A nanobody against an acyl carrier protein

The nanobody covers a mostly hydrophobic helical face of an acyl carrier protein from a Betaproteobacteria bacterium, along with its acidic rim and a neighboring extended segment. No experiments stand behind the structures or binding outcomes here; all are computed predictions.

Target sequence: MDTLTTVQQLIAAEAELKPEDLAPGRPLEELGVDSLSVLMVAFKIEDTFGVKMPEDRVPLRTLQDIADLVDRLVAEQSANRSSTK

Starting nanobody: QVQLQESGGGTVQPGGSLKLSCSAAPEVIRGVDVMGWFRQAPGQEREFVAGIAWDSGRTYYADSVKGRFTISRDNAMNAVYLQMNSVKAEDTAVYYCAAFEVRLDDLWWRRLSYWGQGTQVTVSS

In silico complex, binder last:
């Protein structure tokens, strides 16, 4: 399962939305998720992909932007932590 | 000046109850979006326990504590609480209060976090 599909499922489950309502280009602000849901999705992404989300402000407007960020973090951090966390 | 201060830890028997408290400094509350509790047992990574959205009061629980623990807040006291019921040996850990600013404007991701020093909870027969 690719990164985008996995992220769609995590967000859909957390926000109680159907995956088909999560178009990749749709602005995240339009999804009606609150700060608690955002935080929980971030934690679930970290656990699912074995990554740490950035400390700095990151421009993420859409679901596709999240998937692209996760792909970059996996490539970057798996090179540094190939055996354990 | 401490930004987050936990209290209420101690020893409790399996099946018992304990209430943790966390008071937040005004500068933490001013910007807070979510407050929550994490825990860390020896040899394990810190794990999420429960969270509460400051504005709405909506709550979220880790599966391992659902139905047993309750998070709540008191706006007048700038405080958040964790009521622990039906405790189990696996609940033994240092419990940390945390506060988060999580913004979703043109950035869905910005996380600024504050952490307390932790309070020990020990579940023993």

Numbering is sequential along each chain, with no antibody scheme. At the start, binder V34, F38, F48, A53, Y60, F100 and V102 cover the target's helical face between S35 and F43. Binder R58 and R111 form salt bridges with target D34 and E46, respectively, while CDR3 residues W108 to R110 run alongside target R57 to L60. Every mutation is in the binder, and each variant is made from the working design, the best so far.

1. W to F at positions 108 and 109. Against the target, this variant is predicted to perform on par with the starting design, which stays. Binder F108 lies on target R57, V58 and P59, and the backbone hydrogen bond to target L60 passes to binder L107. Lacking an indole NH, F109 loses the bond to target P54 but reaches V38, so gains and losses may cancel.

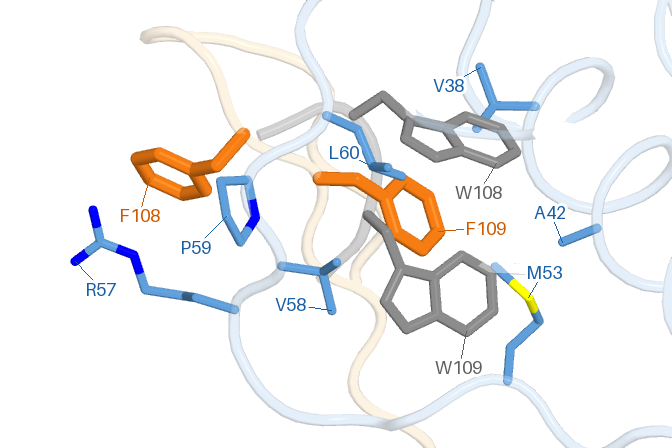
W to F at positions 108 and 109 near target V38 and R57 to L60, with old side chains gray, new ones orange and target residues blue. Each close-up shows one of several predicted models, with close polar atoms joined by dashes; the text goes by what most predictions agree on, which may be fewer bonds.

2. A to G at position 53, D to Q at 106, W to F at 109 and R to W at 110: no predicted gain or loss, so the working design stands. Binder F109 gives up its backbone bond to target V58 and rests on R57. Binder W110 covers target L39, A42 and M53, perhaps compensating with its own ring.

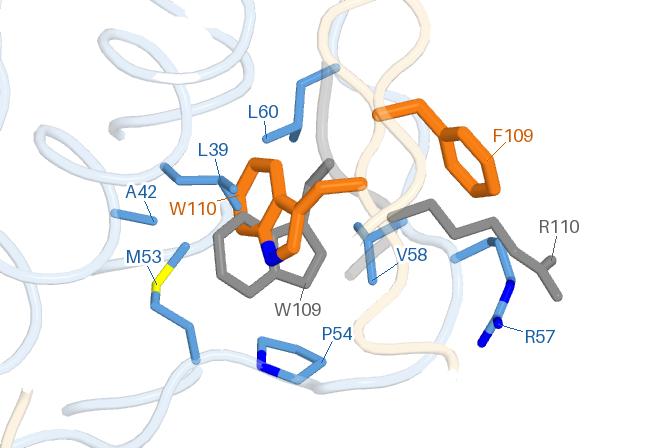
W to F at position 109 and R to W at 110, with target L39, A42, M53 and R57.

3. Following T to D at position 59 and L to F at 104, the binder is expected to hold about as tightly as the working design, which stays. The larger F104 settles against target L28 without evident benefit. Binder position 59 only grazes target L36 either way.

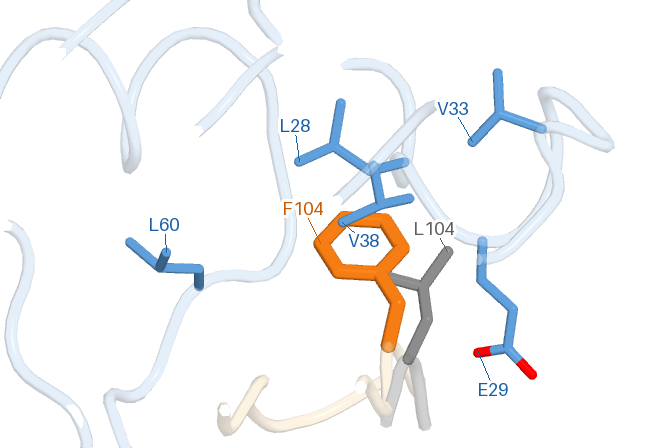
L to F at position 104, with target L28, E29 and V38.

4. R to P at position 58 and L to W at 107. Predicted affinity: worsened, and neither is kept. The variant cannot be placed reliably, so its contacts are unknown. Proline cannot supply R58's salt bridge to target D34 or its hydrogen bond to S37, and tryptophan might crowd target P59 and L60. Either could be responsible.

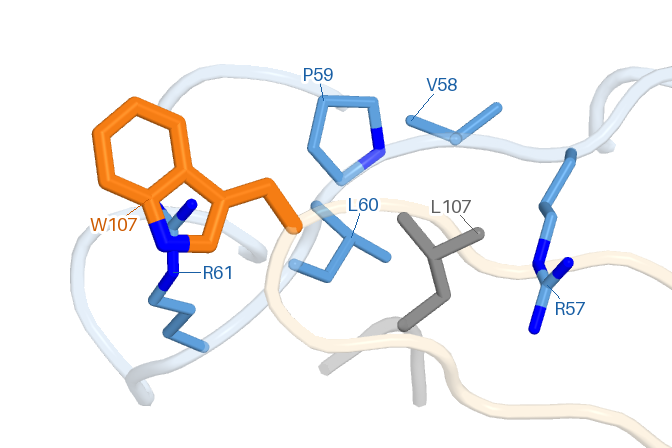
L to W at position 107, laid onto the earlier design's pose beside target P59, L60 and R61.

5. W to Y at position 108 and W to F at 109. All told, the modelled variant binds about the same and is set aside. Much as in variant 1, binder Y108 covers target R57 to P59, while F109 meets target V38, M53 and L60 but loses the bond to P54. The hydroxyl at 108 seems to matter little.

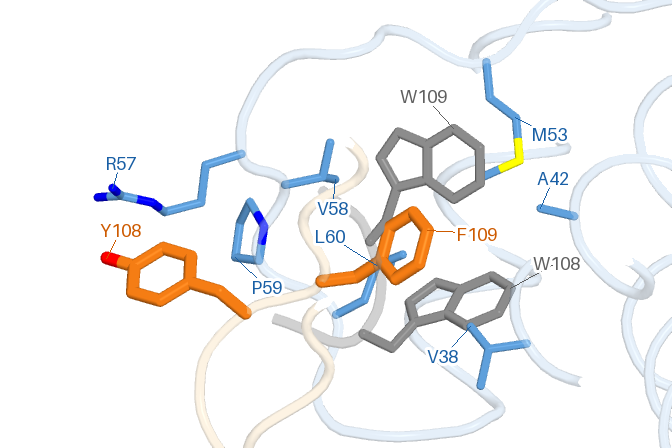
W to Y at position 108 and W to F at 109, with target V38, M53 and R57 to L60.

6. L to G at position 107 and W to Y at 108, applied together, yield a predicted tighter binder that becomes the working design. Binder G107 takes over the backbone bond to target L60, Y108 lies across target R57 to P59, and binder L104 now nestles against target L28 and L60. Glycine may let the loop sit closer, although leucine makes the same bond in variant 1 and neither mutation is tested alone.

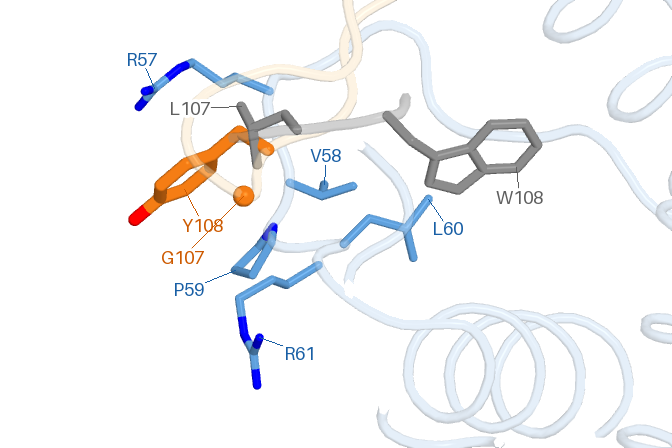
L to G at position 107 and W to Y at 108 beside target R57 to R61, with the old binder laid onto the new pose.

7. Y to R at position 60 and Y to F at 108. Against the target, the variant is computed to match the working design and is not adopted. Binder R60 trades hydrogen bonds with target E14 and K44 for a salt bridge to E14, still touching L36 and M40. Binder F108 keeps the tyrosine's contacts, again suggesting that the ring is what counts.

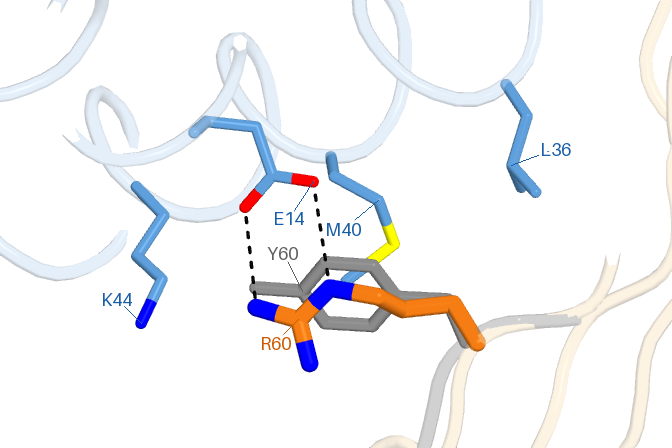
Y to R at position 60, with target E14, L36, M40 and K44.

8. V to L at position 34, V to I at 102, G to F at 107 and R to K at 110: dropped, with far weaker predicted binding. No dependable pose emerges. The valines sit against target S35, L36, V38 and L39, and G107 against the target backbone, so added bulk may not fit. The individual effects cannot be separated.

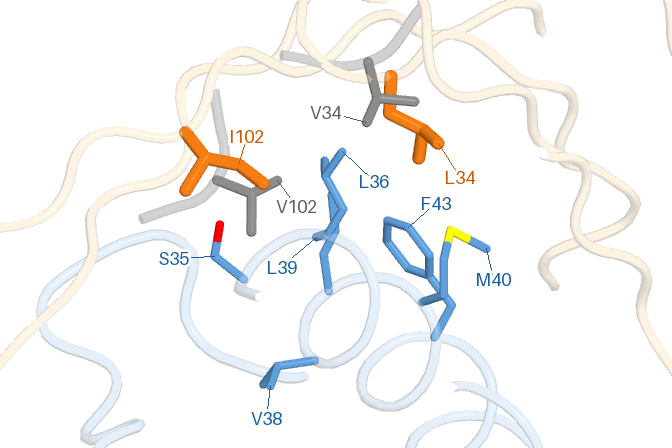
V to L at position 34 and V to I at 102, with target S35, L36, V38 and L39.

9. Following F to Y at position 100 and W to F at 109, the binder is expected to bind more tightly, and both mutations carry forward. Binder Y100 stays on target L39 and F43. F109 gives up target A42 and P54 and gains V38, while binder R111 picks up target L39 and binder L104 leaves target L60. F109 brings no net gain in variants 1, 2 and 5, so the benefit may depend on Y100 or the G107 background; the contacts do not settle it.

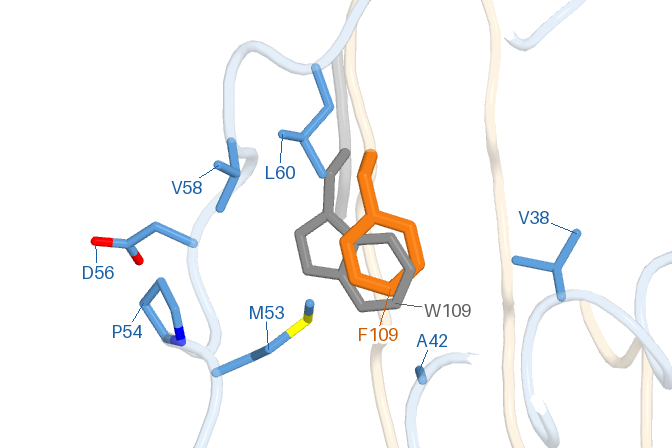
W to F at position 109, with target V38, M53, P54, V58 and L60.

10. V to S at position 102 and F to H at 109. Predicted affinity: sharply worsened, so both are discarded. There is no trustworthy pose to inspect. Both mutations put polar groups where the binder meets hydrophobic side chains, including target V38, L39, M53 and L60, and burying them without hydrogen-bond partners is probably costly.

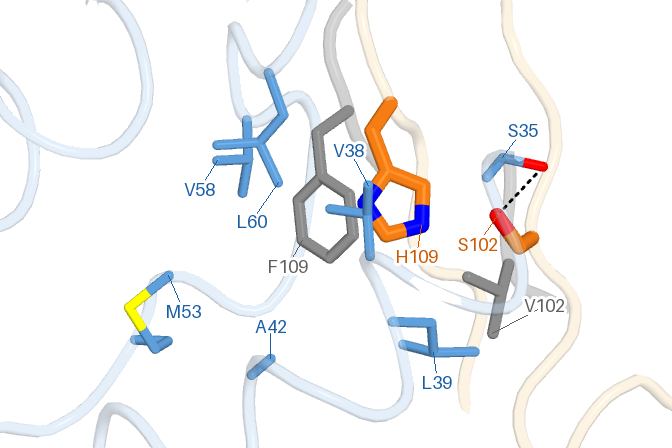
V to S at position 102 and F to H at 109, with target V38, L39, M53 and L60.

11. D to R at position 33, V to S at 34, D to N at 105 and G to V at 107. All told, the variant is predicted to bind far more weakly and is dropped. Its placement is uncertain. Serine may forfeit V34's packing against target L36 and L39, and a branched residue at 107 may disturb the backbone bonds to target E29 and L60.

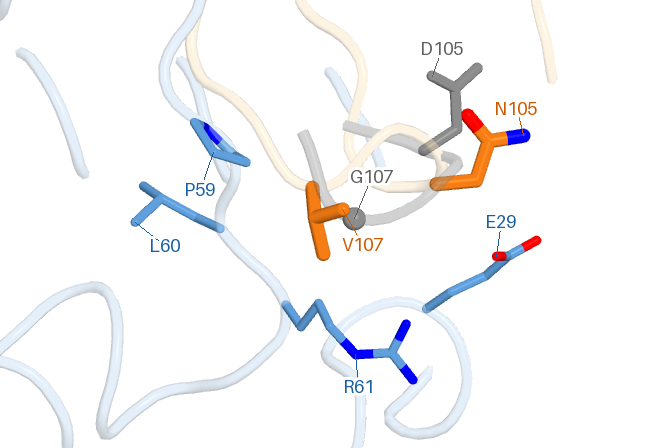
G to V at position 107 and D to N at 105, with target E29 and P59 to R61.

12. D to G at position 106, R to T at 110, R to L at 111 and L to R at 112 yield a tighter modelled binder, now the working design. Binder G106 keeps the backbone bond to target E29 while removing a negative charge beside it. L111 loses the salt bridge to target E46 but lies against E55 and pairs its backbone with D56. Binder S113 also bonds to target E55, while T110 and R112 make only glancing contact. Less repulsion and longer backbone pairing are both plausible causes.

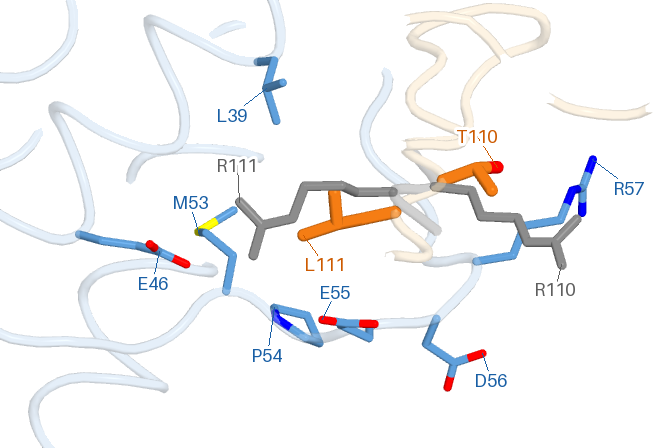
R to L at position 111 and R to T at 110, with target E46, E55, D56 and R57.

13. R to D at position 58 and L to Y at 111. Against the target, the variant is predicted to perform worse than the working design, which stays. Binder D58 replaces the salt bridge to target D34 with a like-charge encounter, the likeliest cause. Y111 keeps the bond to target D56 and adds L39 and M53, though binder F109 slips off target V38.

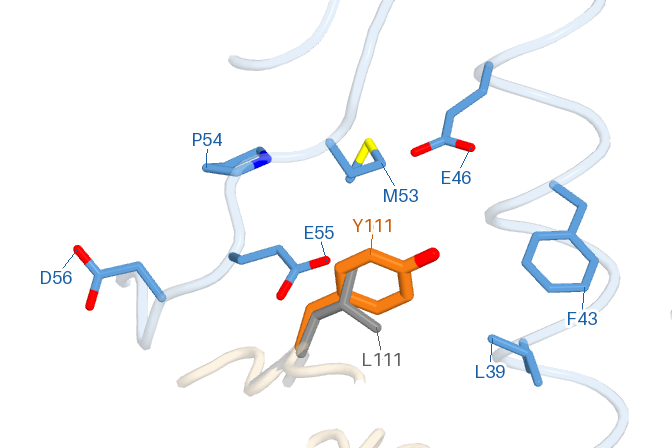
L to Y at position 111, with target L39, M53, E55 and D56.

14. A to L at position 53, D to S at 105, T to H at 110 and R to K at 112: no computed gain or loss, and none is kept. Binder L53 spreads over target D34 to L36, perhaps offset by the lost hydrogen bond from binder Y60 to target E14. The other mutated positions stay at the fringe.

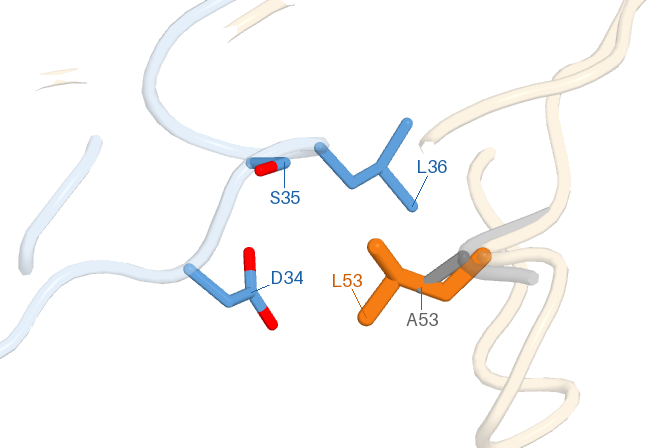
A to L at position 53, with target D34, S35 and L36.

15. Following M to L at position 35 and D to S at 105, expected binding is about the same, and the working design stands. Binder position 35 has no lasting contact with the target, and 105 merely brushes target E29 with either side chain.

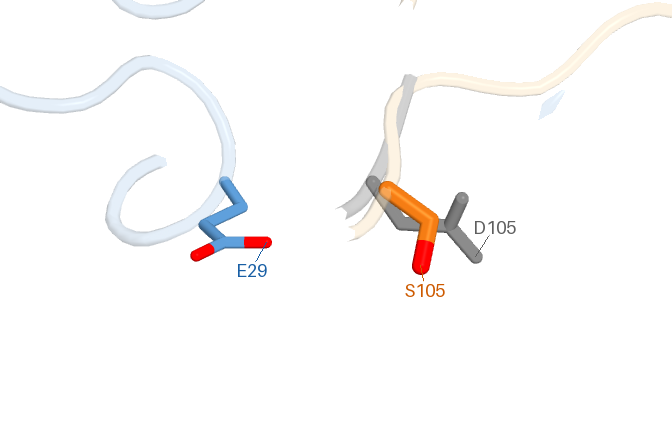
D to S at position 105, with target E29.

16. T to W at position 59, L to M at 104, Y to T at 108 and F to W at 109. Predicted affinity: greatly worsened, and the set is dropped. The loop shifts, with binder W109 bonding to the backbone of target L60 instead of V58, and T108 retaining only target P59. Binder L111 and S113 lose their backbone bonds to target D56 and E55. Earlier designs accommodate W109, so its size alone is an unlikely explanation.

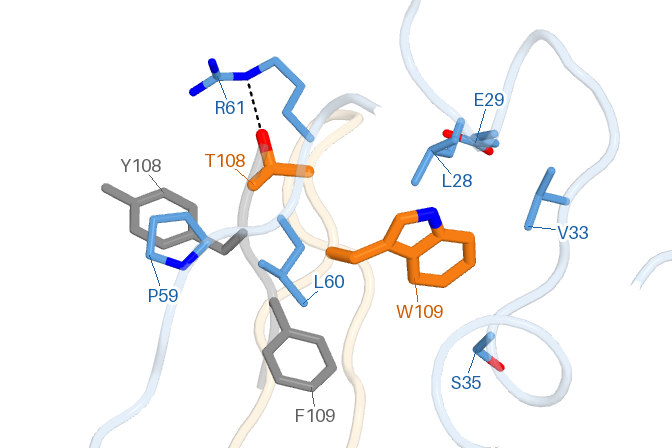
F to W at position 109 and Y to T at 108, with target E29, S35, P59 and L60.

17. Y to F at position 100, Y to V at 108, T to R at 110 and S to P at 113. All told, the modelled variant binds more weakly and is not kept. Binder V108 reaches only target R57, P113 loses the hydrogen bonds to target E55, and L111 unpairs from target D56. These losses probably outweigh R110's renewed contact with target R57. Position 100 keeps its partners.

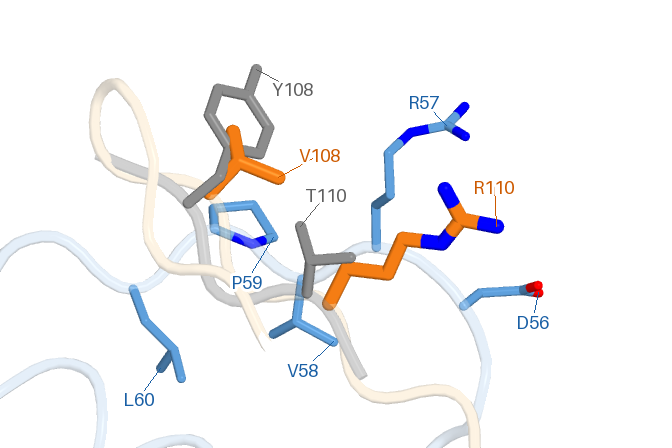
Y to V at position 108 and T to R at 110, with target D56 to L60.

18. G to S at position 31, A to L at 53, F to L at 109 and R to K at 112 yield a far looser predicted binder, which is discarded. Binder L109 keeps target L60 and the bond to V58 but no longer packs against V38, M53 or V58, and binder L111 releases target E55 and D56. Since L53 and K112 are tolerated in variant 14 and position 31 lies off the interface, the missing ring is the main suspect.

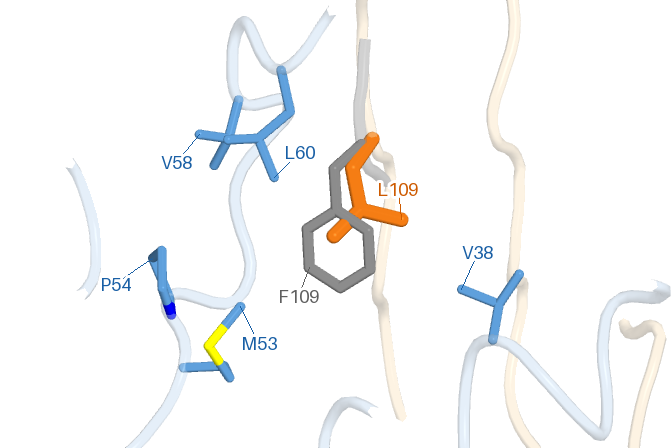
F to L at position 109, with target V38, M53, V58 and L60.

19. G to D at position 106 and L to I at 111. Against the target, the variant is predicted to perform worse, so the working design stays. Binder D106 keeps the backbone bond but returns an acid to the vicinity of target E29. I111 meets target L39 in place of E55 and D56, and binder V102 loses packing against target S35. Either the charge or isoleucine's branching near the backbone may be responsible.

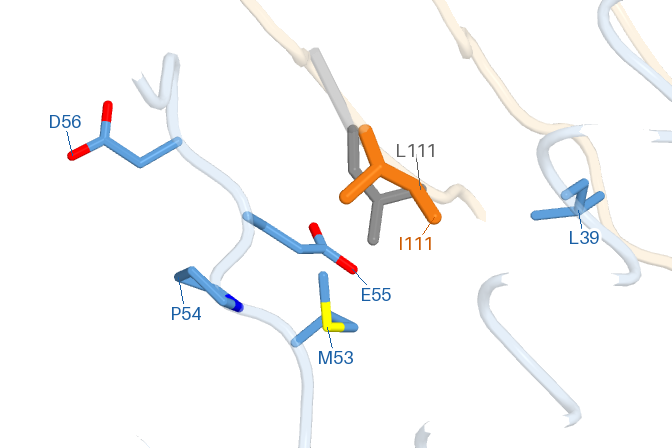
L to I at position 111, with target L39, E55 and D56.

The best design overall is variant 12, which includes the mutations from variants 6 and 9. It is predicted to bind far better than the start, with a confidently modelled interface.

Final nanobody: QVQLQESGGGTVQPGGSLKLSCSAAPEVIRGVDVMGWFRQAPGQEREFVAGIAWDSGRTYYADSVKGRFTISRDNAMNAVYLQMNSVKAEDTAVYYCAAYEVRLDGGYFTLRSYWGQGTQVTVSS

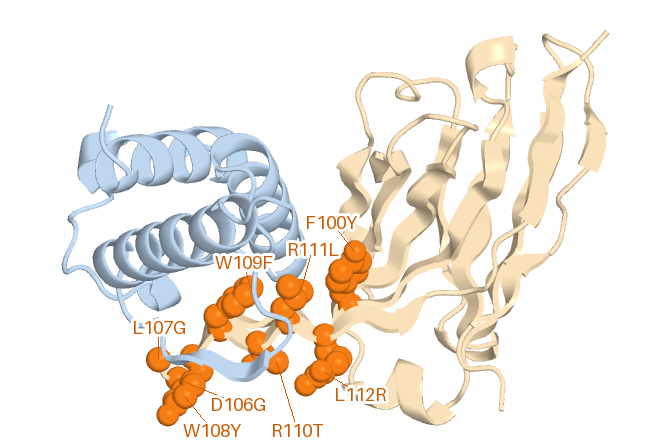
The whole final complex, with the target pale blue, the binder pale orange and side chains that differ from the start as orange spheres.

The predictions favor a close hydrophobic fit over target L36, V38, L39, M40 and F43, supplied by binder V34 and V102 and the rings of F38, F48, Y60 and Y100. At the acidic rim they favor binder R58 opposite target D34, tyrosine or arginine at 60 opposite target E14, and uncharged G106 beside target E29.

Along target E55 to L60, they favor a CDR3 that pairs backbone to backbone through binder G107, F109 and L111, with S113 bonding to target E55. An aromatic ring suits position 108, and phenylalanine suits 109, between target V38, M53, V58 and L60.

Predicted losses accompany bulkier or polar residues at binder 34 and 102, acids at 58 or 106, proline at 58 or 113, bulk at 107, small side chains at 108, histidine or leucine at 109, and isoleucine at 111. Because every variant combines mutations, these preferences remain inferences.